Q: How can a small protein grip a site where greasy side chains lie among charged ones? It must cover the former without leaving the latter short of partners. The target is citrate lyase holo-[acyl-carrier protein] synthase from Anaeromyxobacter.

Target: MAPSSTPYEESKGSILAARDARQAEMDRHLGAGALVLAVSLGIPGAEKTPPGAVALFAWAVGQVLEAFPGARLLHSCSDALGPFALFAAPASPAEAKARCVGIEASCPAARLVDLDVYSPRGASIDRASLQLPPRTCLCCEQPARECICLGRHGFPEIVARARALLAGLGS

Starting minibinder, 82 residues: MRFNNPETKEKYEKALEIAKKKLREKFPELSEEDVEIFASQVAYILANLGKVSEEDIERFLSLFPSAEELFLRGDFFINQLD

Modelled complex:
Amino acid sequence: MAPSSTPYEESKGSILAARDARQAEMDRHLGAGALVLAVSLGIPGAEKTPPGAVALFAWAVGQVLEAFPGARLLHSCSDALGPFALFAAPASPAEAKARCVGIEASCPAARLVDLDVYSPRGASIDRASLQLPPRTCLCCEQPARECICLGRHGFPEIVARARALLAGLGS
Amino acid sequence: MRFNNPETKEKYEKALEIAKKKLREKFPELSEEDVEIFASQVAYILANLGKVSEEDIERFLSLFPSAEELFLRGDFFINQLD
């Protein structure tokens, strides 16, 4: 008899497929002479599109279009990791990263938004290259990388914080 | 996977073999295919954090009660590295 898939095995397969599809779409656009912005959400927990996530993503896309006049949509989808979009934008890499960091800091729920910047040559632009402080933790005032290293917050706490941030978006 | 820093890629490659060893030890039920996938995720996260010693990897894995939870949380942790 053929073995059946478990719910975990089906979720793993769909997440892996989403990772691969996103990377393939990025590869079609990166390094082709345009500055590329990737818009996604960093949702903790197994449910990657909880209530409020679609509204938050729509808000984030609106912020990108406002901050980058002349941005062009290259790709948009929803997959096992949630909503995703790519834009080409007319800005220098440093300007683009600074604007994206500003959007991510502009309201509490924006902490769940992930705006990635890629140079016209396809290089990822990070906060450190602009001498900006690292991303703060979802749950406290410390750097996120420090909280990950120390295991400062359990996953139920992290998920609850994310859900509270999403709920606050509608208030 | 994208590495913009050759030193981070080198750390990843070093951490990958340690992560495979530690995953087999902690989660003996994993298939070798899953060991490869999960070790790549762990090594990527820890290389970007600069935490690639055997003790660092063991400590990170101790945060997860199951391999399933490790896999499902990985994308969140990767998102936090930017």

A: Every structure and outcome here is computed, and none is verified by measurement. Each step makes swaps in the current lead, initially the starting binder.

Q: Binder loop residue N4 grazes target S124, and L72, in helix 4, makes a backbone hydrogen bond to target K48. Is N4K/L72Y likely to make the binder stickier?

A: Yes, likely stickier, and this becomes the current lead. K4 forms a salt bridge with target D126. Y72 lies against target Y8, G45, A46 and F155 and hydrogen-bonds to S11, suiting a ring with a polar tip. Either swap could be responsible.

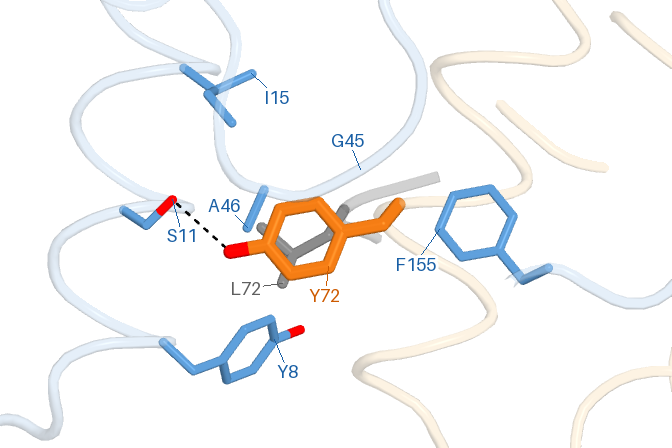
L72Y near target Y8, S11 and F155, with the old side chain gray, the new orange and target residues blue. Throughout, dashed lines are the polar contacts of just the one model drawn; the text goes by what most predictions agree on, which may be fewer bonds.

Q: In helix 4, F76 rests on target P44, L138 and I158, while I78 has no lasting partner. Terminal D82 pairs with target K97 and R127. What is your estimate for F76W/I78M/D82R?

A: Binding is about preserved, by this estimate, so the lead stays. W76 covers more surface, M78 brushes target R19, and R82 pairs with target D114 and D116. Exchanging salt bridges may be an even trade.

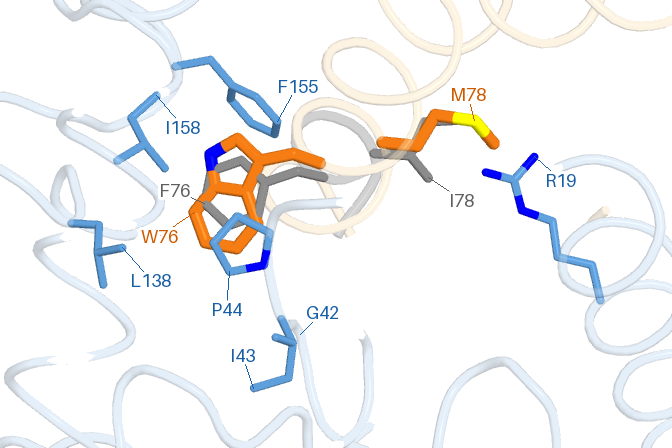
F76W and I78M near target R19, P44, L138 and I158.

Q: D34, in helix 2, pairs with target K12, and A67, in helix 4, skims target Y8. Would D34Q/A67Y make the binder better?

A: Probably not; it looks far worse. Neutral Q34 loses the salt bridge, and Y67 only grazes the target, apparently offering little in return.

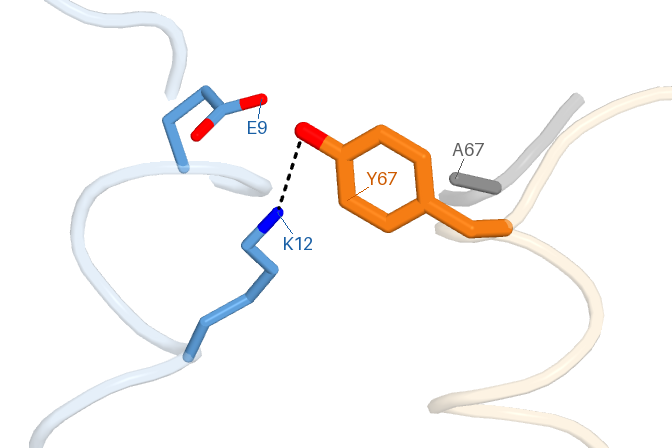
A67Y near target E9 and K12.

Q: K4 pairs with target D126, L63 in helix 3 meets target G151, and D75 in helix 4 pairs with target R19 and K48. What happens to binding with K4N/L63I/D75N?

A: Predicted binding stays put, as does the lead. N4 hydrogen-bonds to target D126, I63 keeps its partner, and N75 makes only glancing contact. The lost salt bridges seem dispensable here.

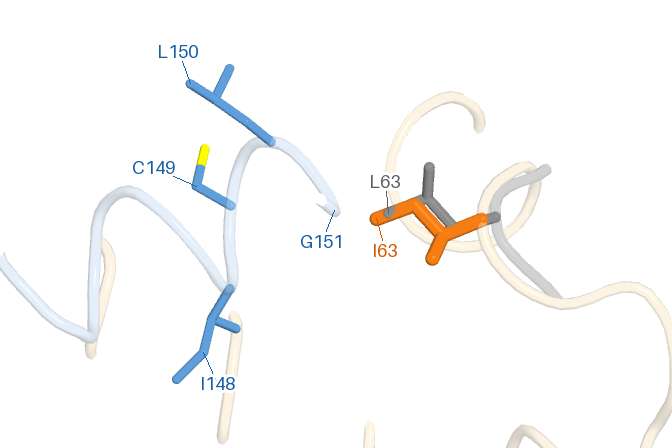
L63I near target L150 and G151.

Q: E68, in helix 4, leans on target Y8, and F76 occupies its greasy patch. What consequence does E68D/F76W have?

A: Binding is predicted to weaken. D68 still meets target Y8, and W76 adds a hydrogen bond to target G42's backbone. The contacts don't explain the loss.

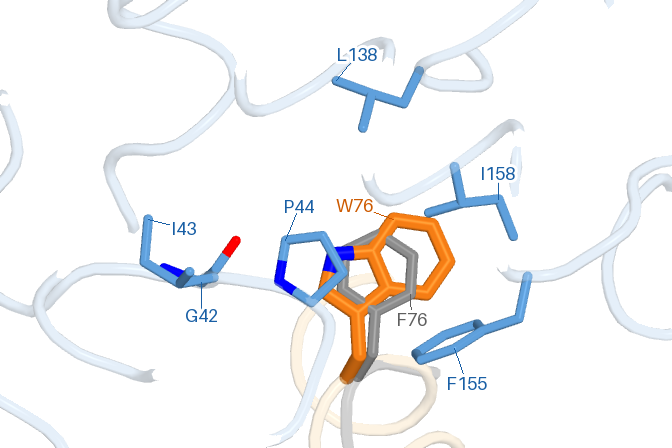
F76W near target G42, P44, L138 and I158.

Q: Y72 spans target Y8, S11 and F155, and D75 pairs with target R19 and K48. Is Y72I/D75R likely to be stickier?

A: No, likely less sticky. I72 reaches only target G45 and A46, while R75 sits near positive target R22. Reduced coverage and repulsion could both contribute.

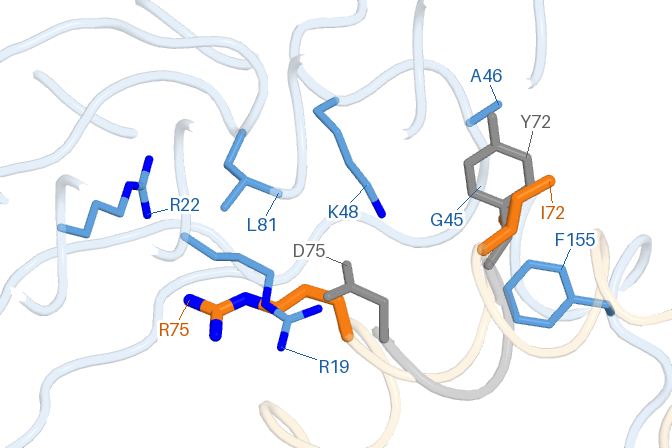
Y72I and D75R near target R19, R22, G45 and A46.

Q: K4 pairs with target D126, E68 touches target Y8, and F76 covers target P44, L138 and I158. Does K4R/E68R/F76M strengthen, weaken or preserve binding?

A: Weakens, by this estimate. All keep those partners, but R4 also approaches positive target R145. That repulsion, or flexible methionine replacing a rigid ring, might be the cost.

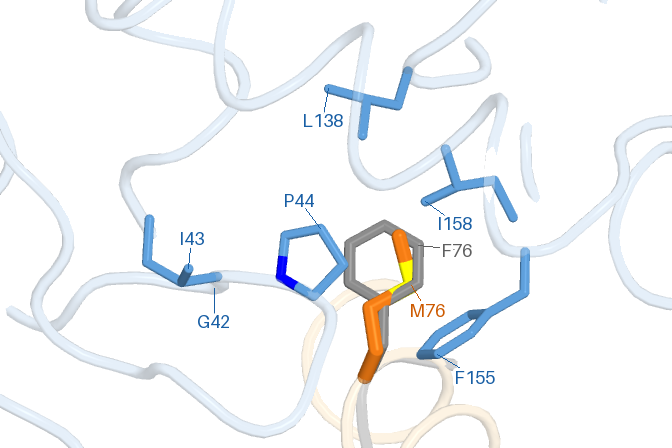
F76M near target P44, L138 and I158.

Q: Y72 still hydrogen-bonds to target S11, and F76 still sits against target P44. Would Y72L/F76Y improve the binder?

A: Probably not; it looks worse. Y76 keeps the same neighbours, but L72 retains only target A46. Lost coverage at binder position 72 is the likelier cause.

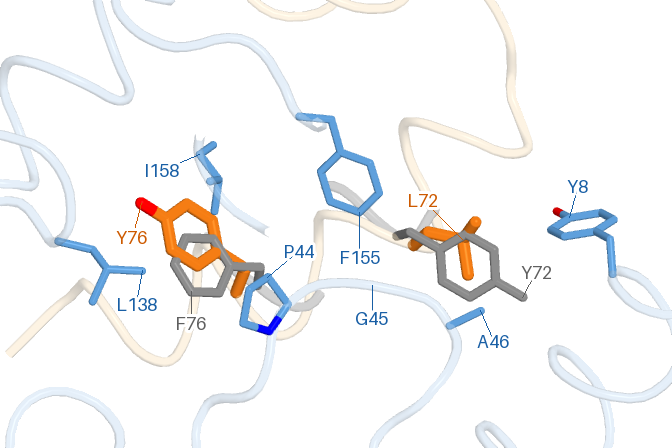
Y72L and F76Y near target Y8, P44, A46 and L138.

Q: Along helix 4, F76 meets target P44, F77 meets target I148, and Q80 hydrogen-bonds to target R111. What happens with F76W/F77Y/Q80E?

A: Predicted binding increases, giving a new lead. W76 hydrogen-bonds to target G42's backbone, Y77 stays on target I148, and E80 forms salt bridges with target R111 and R135. An acid between arginines plausibly helps, though no swap is isolated.

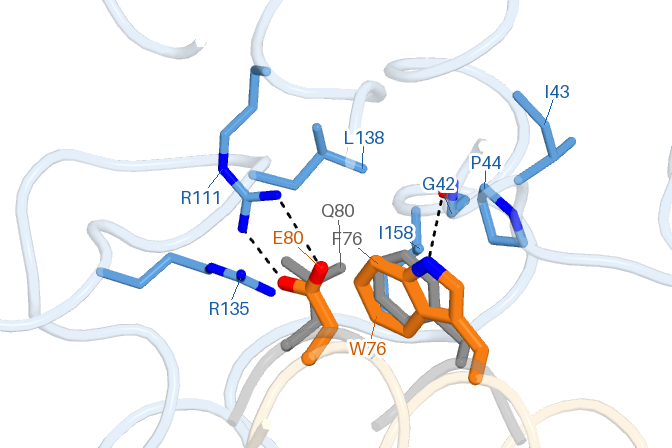
F76W and Q80E near target G42, R111 and R135.

Q: Q41, in helix 2, has no stable contact now. F71, in helix 4, nestles against target Y8, K12, I15 and L16. What follows from Q41M/F71L?

A: Binding is predicted to become much weaker. M41 finds no partner, and L71 loses target I15 and L16. Leucine seems too small for this stretch of target helix.

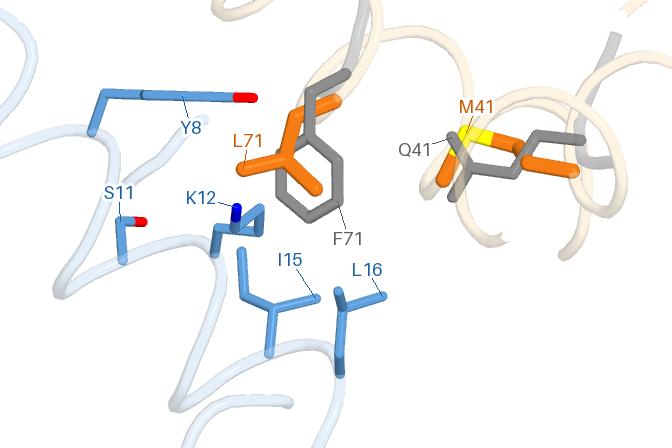
F71L and Q41M near target Y8, K12, I15 and L16.

Q: F38, in helix 2, lies against target K12, Y72 reaches from target Y8 to F155, and W76 bonds to target G42. Is F38Y/Y72E/W76Y likely to be stickier?

A: No, likely about unchanged, so it isn't kept. Y38 hydrogen-bonds to target K12, E72 still touches target Y8 and F155, and Y76 keeps the greasy contacts without the backbone bond. Gains may offset losses, and tyrosine at 72 appears replaceable in this combination.

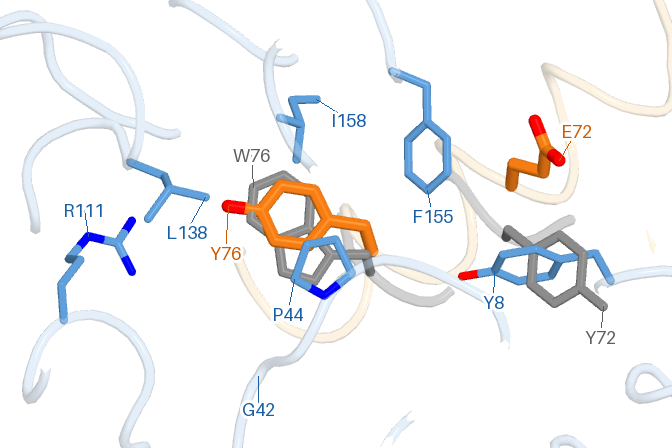
W76Y and Y72E near target Y8, P44, L138 and F155.

Q: F71 reaches target I15 and L16, while binder L81, in helix 4, rests on target R145 and I148. What is your estimate for F71V/L81R?

A: It weakens binding greatly, by this estimate. V71 loses target L16, and R81 finds no lasting partner. Shrinking F71 is again suspect, though arginine replacing a contact with target R145 may also hurt.

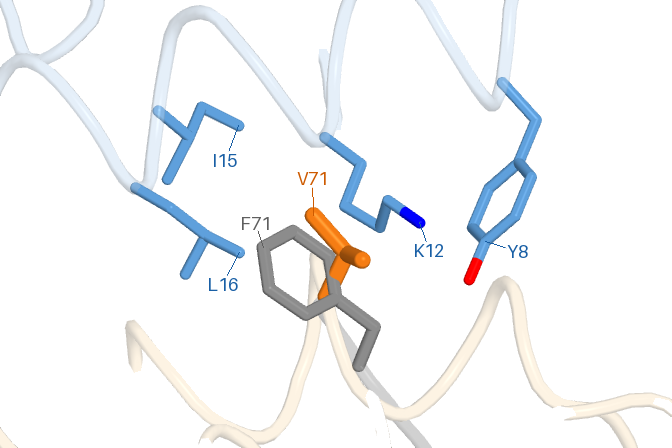
F71V near target Y8, K12, I15 and L16.

Q: Loop residue R2 hydrogen-bonds to target G122's backbone. In helix 2, I45 brushes target I148, and L49 lies on target R145 and C149. Would R2K/I45V/L49M be better?

A: Probably not; it looks worse. V45 and M49 keep similar contacts, but K2 loses its hold. Lysine may be unable to reproduce arginine's reach and bonding geometry.

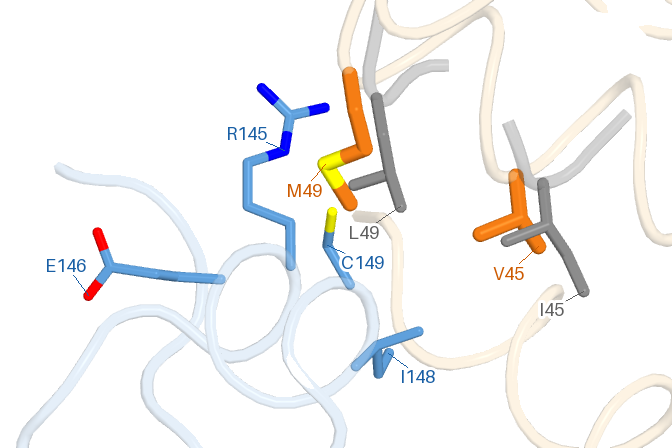
L49M and I45V near target R145, I148 and C149.

Q: R2 bonds to target G122, and E80 pairs with target R111 and R135. What happens with R2Q/E80F?

A: Predicted binding decreases. Q2 settles against target L30 and Y118, and F80 against target R135 and A144. This packing seems a poor substitute for the polar bonds.

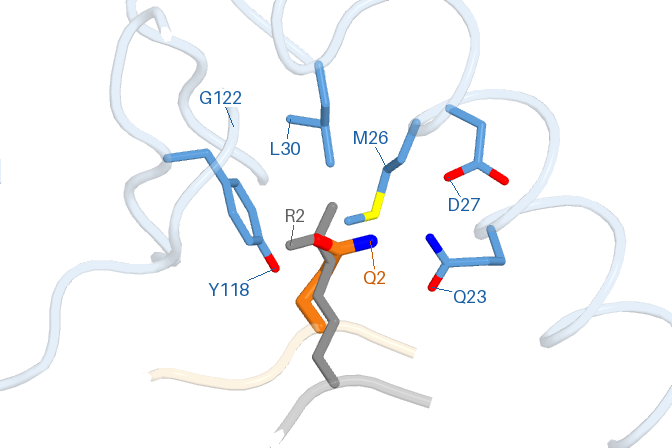
R2Q near target L30, Y118 and G122.

Q: D34 pairs with target K12, and Y77 touches target I148. What consequence does D34Q/Y77F have?

A: Binding is predicted to become far weaker. F77 keeps its contact, while Q34 merely skims target K12. Both designs carrying D34Q fall sharply, which points toward the lost salt bridge without proving it.

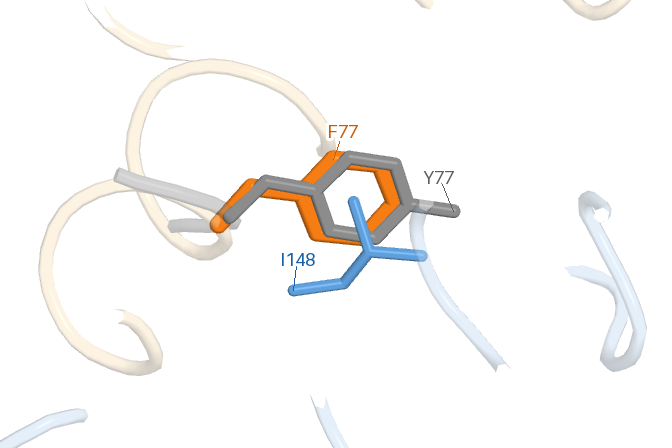
Y77F near target I148.

Q: K26, in helix 1, has no regular target partner, F38 lies against target K12, and D82 now only grazes target R135. Is K26R/F38H/D82R likely to be stickier?

A: Yes, likely stickier, and it takes the lead. R26 remains unengaged, H38 brushes target Y8, and R82 pairs with target D114 and D116, despite nearby target R19. Unlike in step 2, D82 has no salt bridges to surrender, which may explain the difference.

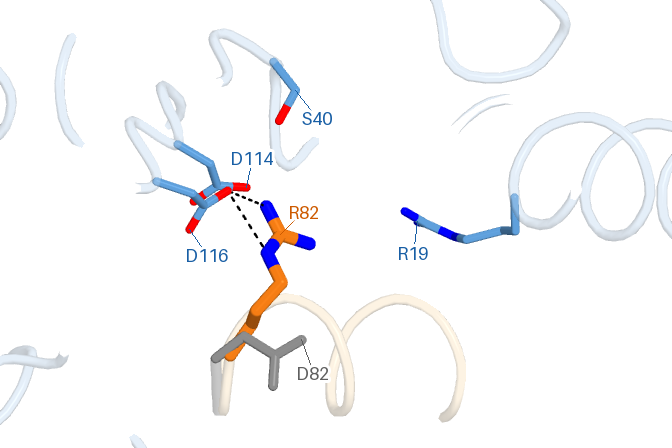
D82R near target R19, D114 and D116.

Q: R59, in helix 3, and I78 lack steady contacts, while binder L81 rests on target R145 and I148. What is your estimate for R59Y/I78M/L81V?

A: It roughly preserves binding, by this estimate, and the lead stands. Y59 hydrogen-bonds to target L150's backbone, M78 stays unengaged, and V81 only skims target I148. The new bond may balance lost packing.

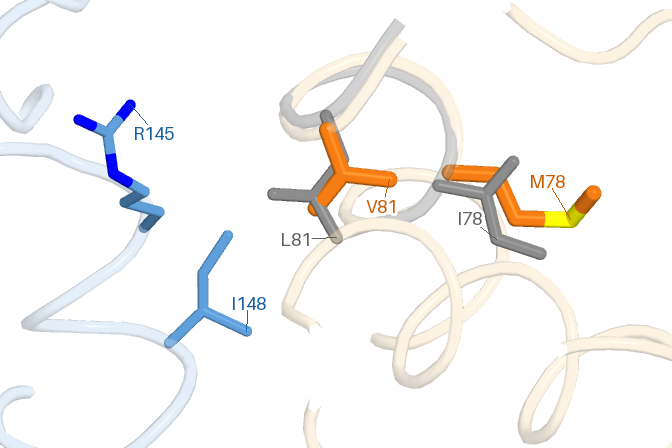
L81V and I78M near target R145 and I148.

Q: N48, in helix 2, makes a backbone hydrogen bond to target R145. R73, in helix 4, bonds to target H153's backbone, and E80 pairs with target R111 and R135. Would N48G/R73N/E80Q be better?

A: Probably not; it looks far worse. G48 disengages, N73 bonds to target G45's backbone instead, and Q80 keeps a hydrogen bond to target R111 but no salt bridges. The binder shifts, pulling its L49 and K51 off target C149. Glycine may loosen helix 2, but blame can't be assigned.

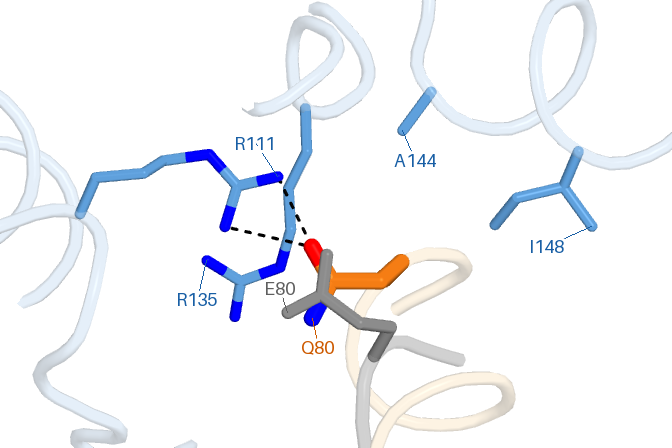
E80Q near target R111, R135 and I148.

Q: Which design comes out best?

A: The one from step 16, carrying N4K/K26R/F38H/L72Y/F76W/F77Y/Q80E/D82R. Its predicted binding is far better than the start's, with a confidently modelled interface.

Final binder: MRFKNPETKEKYEKALEIAKKKLRERFPELSEEDVEIHASQVAYILANLGKVSEEDIERFLSLFPSAEELFYRGDWYINELR

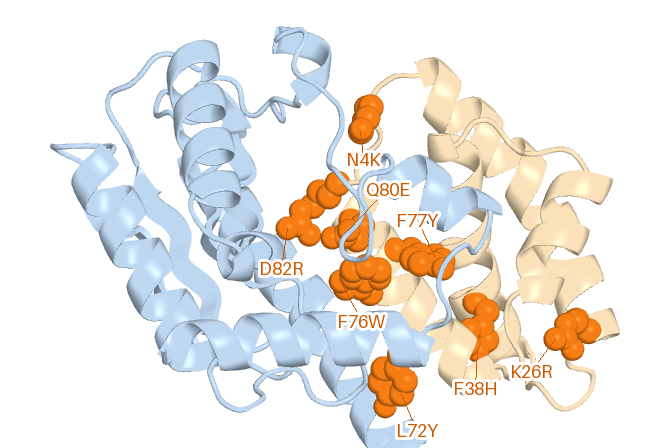
The final complex, with the target pale blue, the binder pale orange and changed side chains as orange spheres.

Q: What does this target want from a binder?

A: The predictions favor an interface carried by helix 4, with aromatic rings on the greasy patches: F71 against target I15 and L16, Y72 reaching target Y8 and F155, and a ring at 76 over target P44, L138 and I158. Around these they favor matched charges, with D34 facing target K12, E80 between target R111 and R135, and R82 beside target D114 and D116, plus R2 bonding to target G122.

They argue most strongly against shrinking F71 or neutralizing D34, and also disfavor aliphatic residues at 72, losing the acid at 80, and replacing R2. Because swaps come in groups, each preference remains an inference.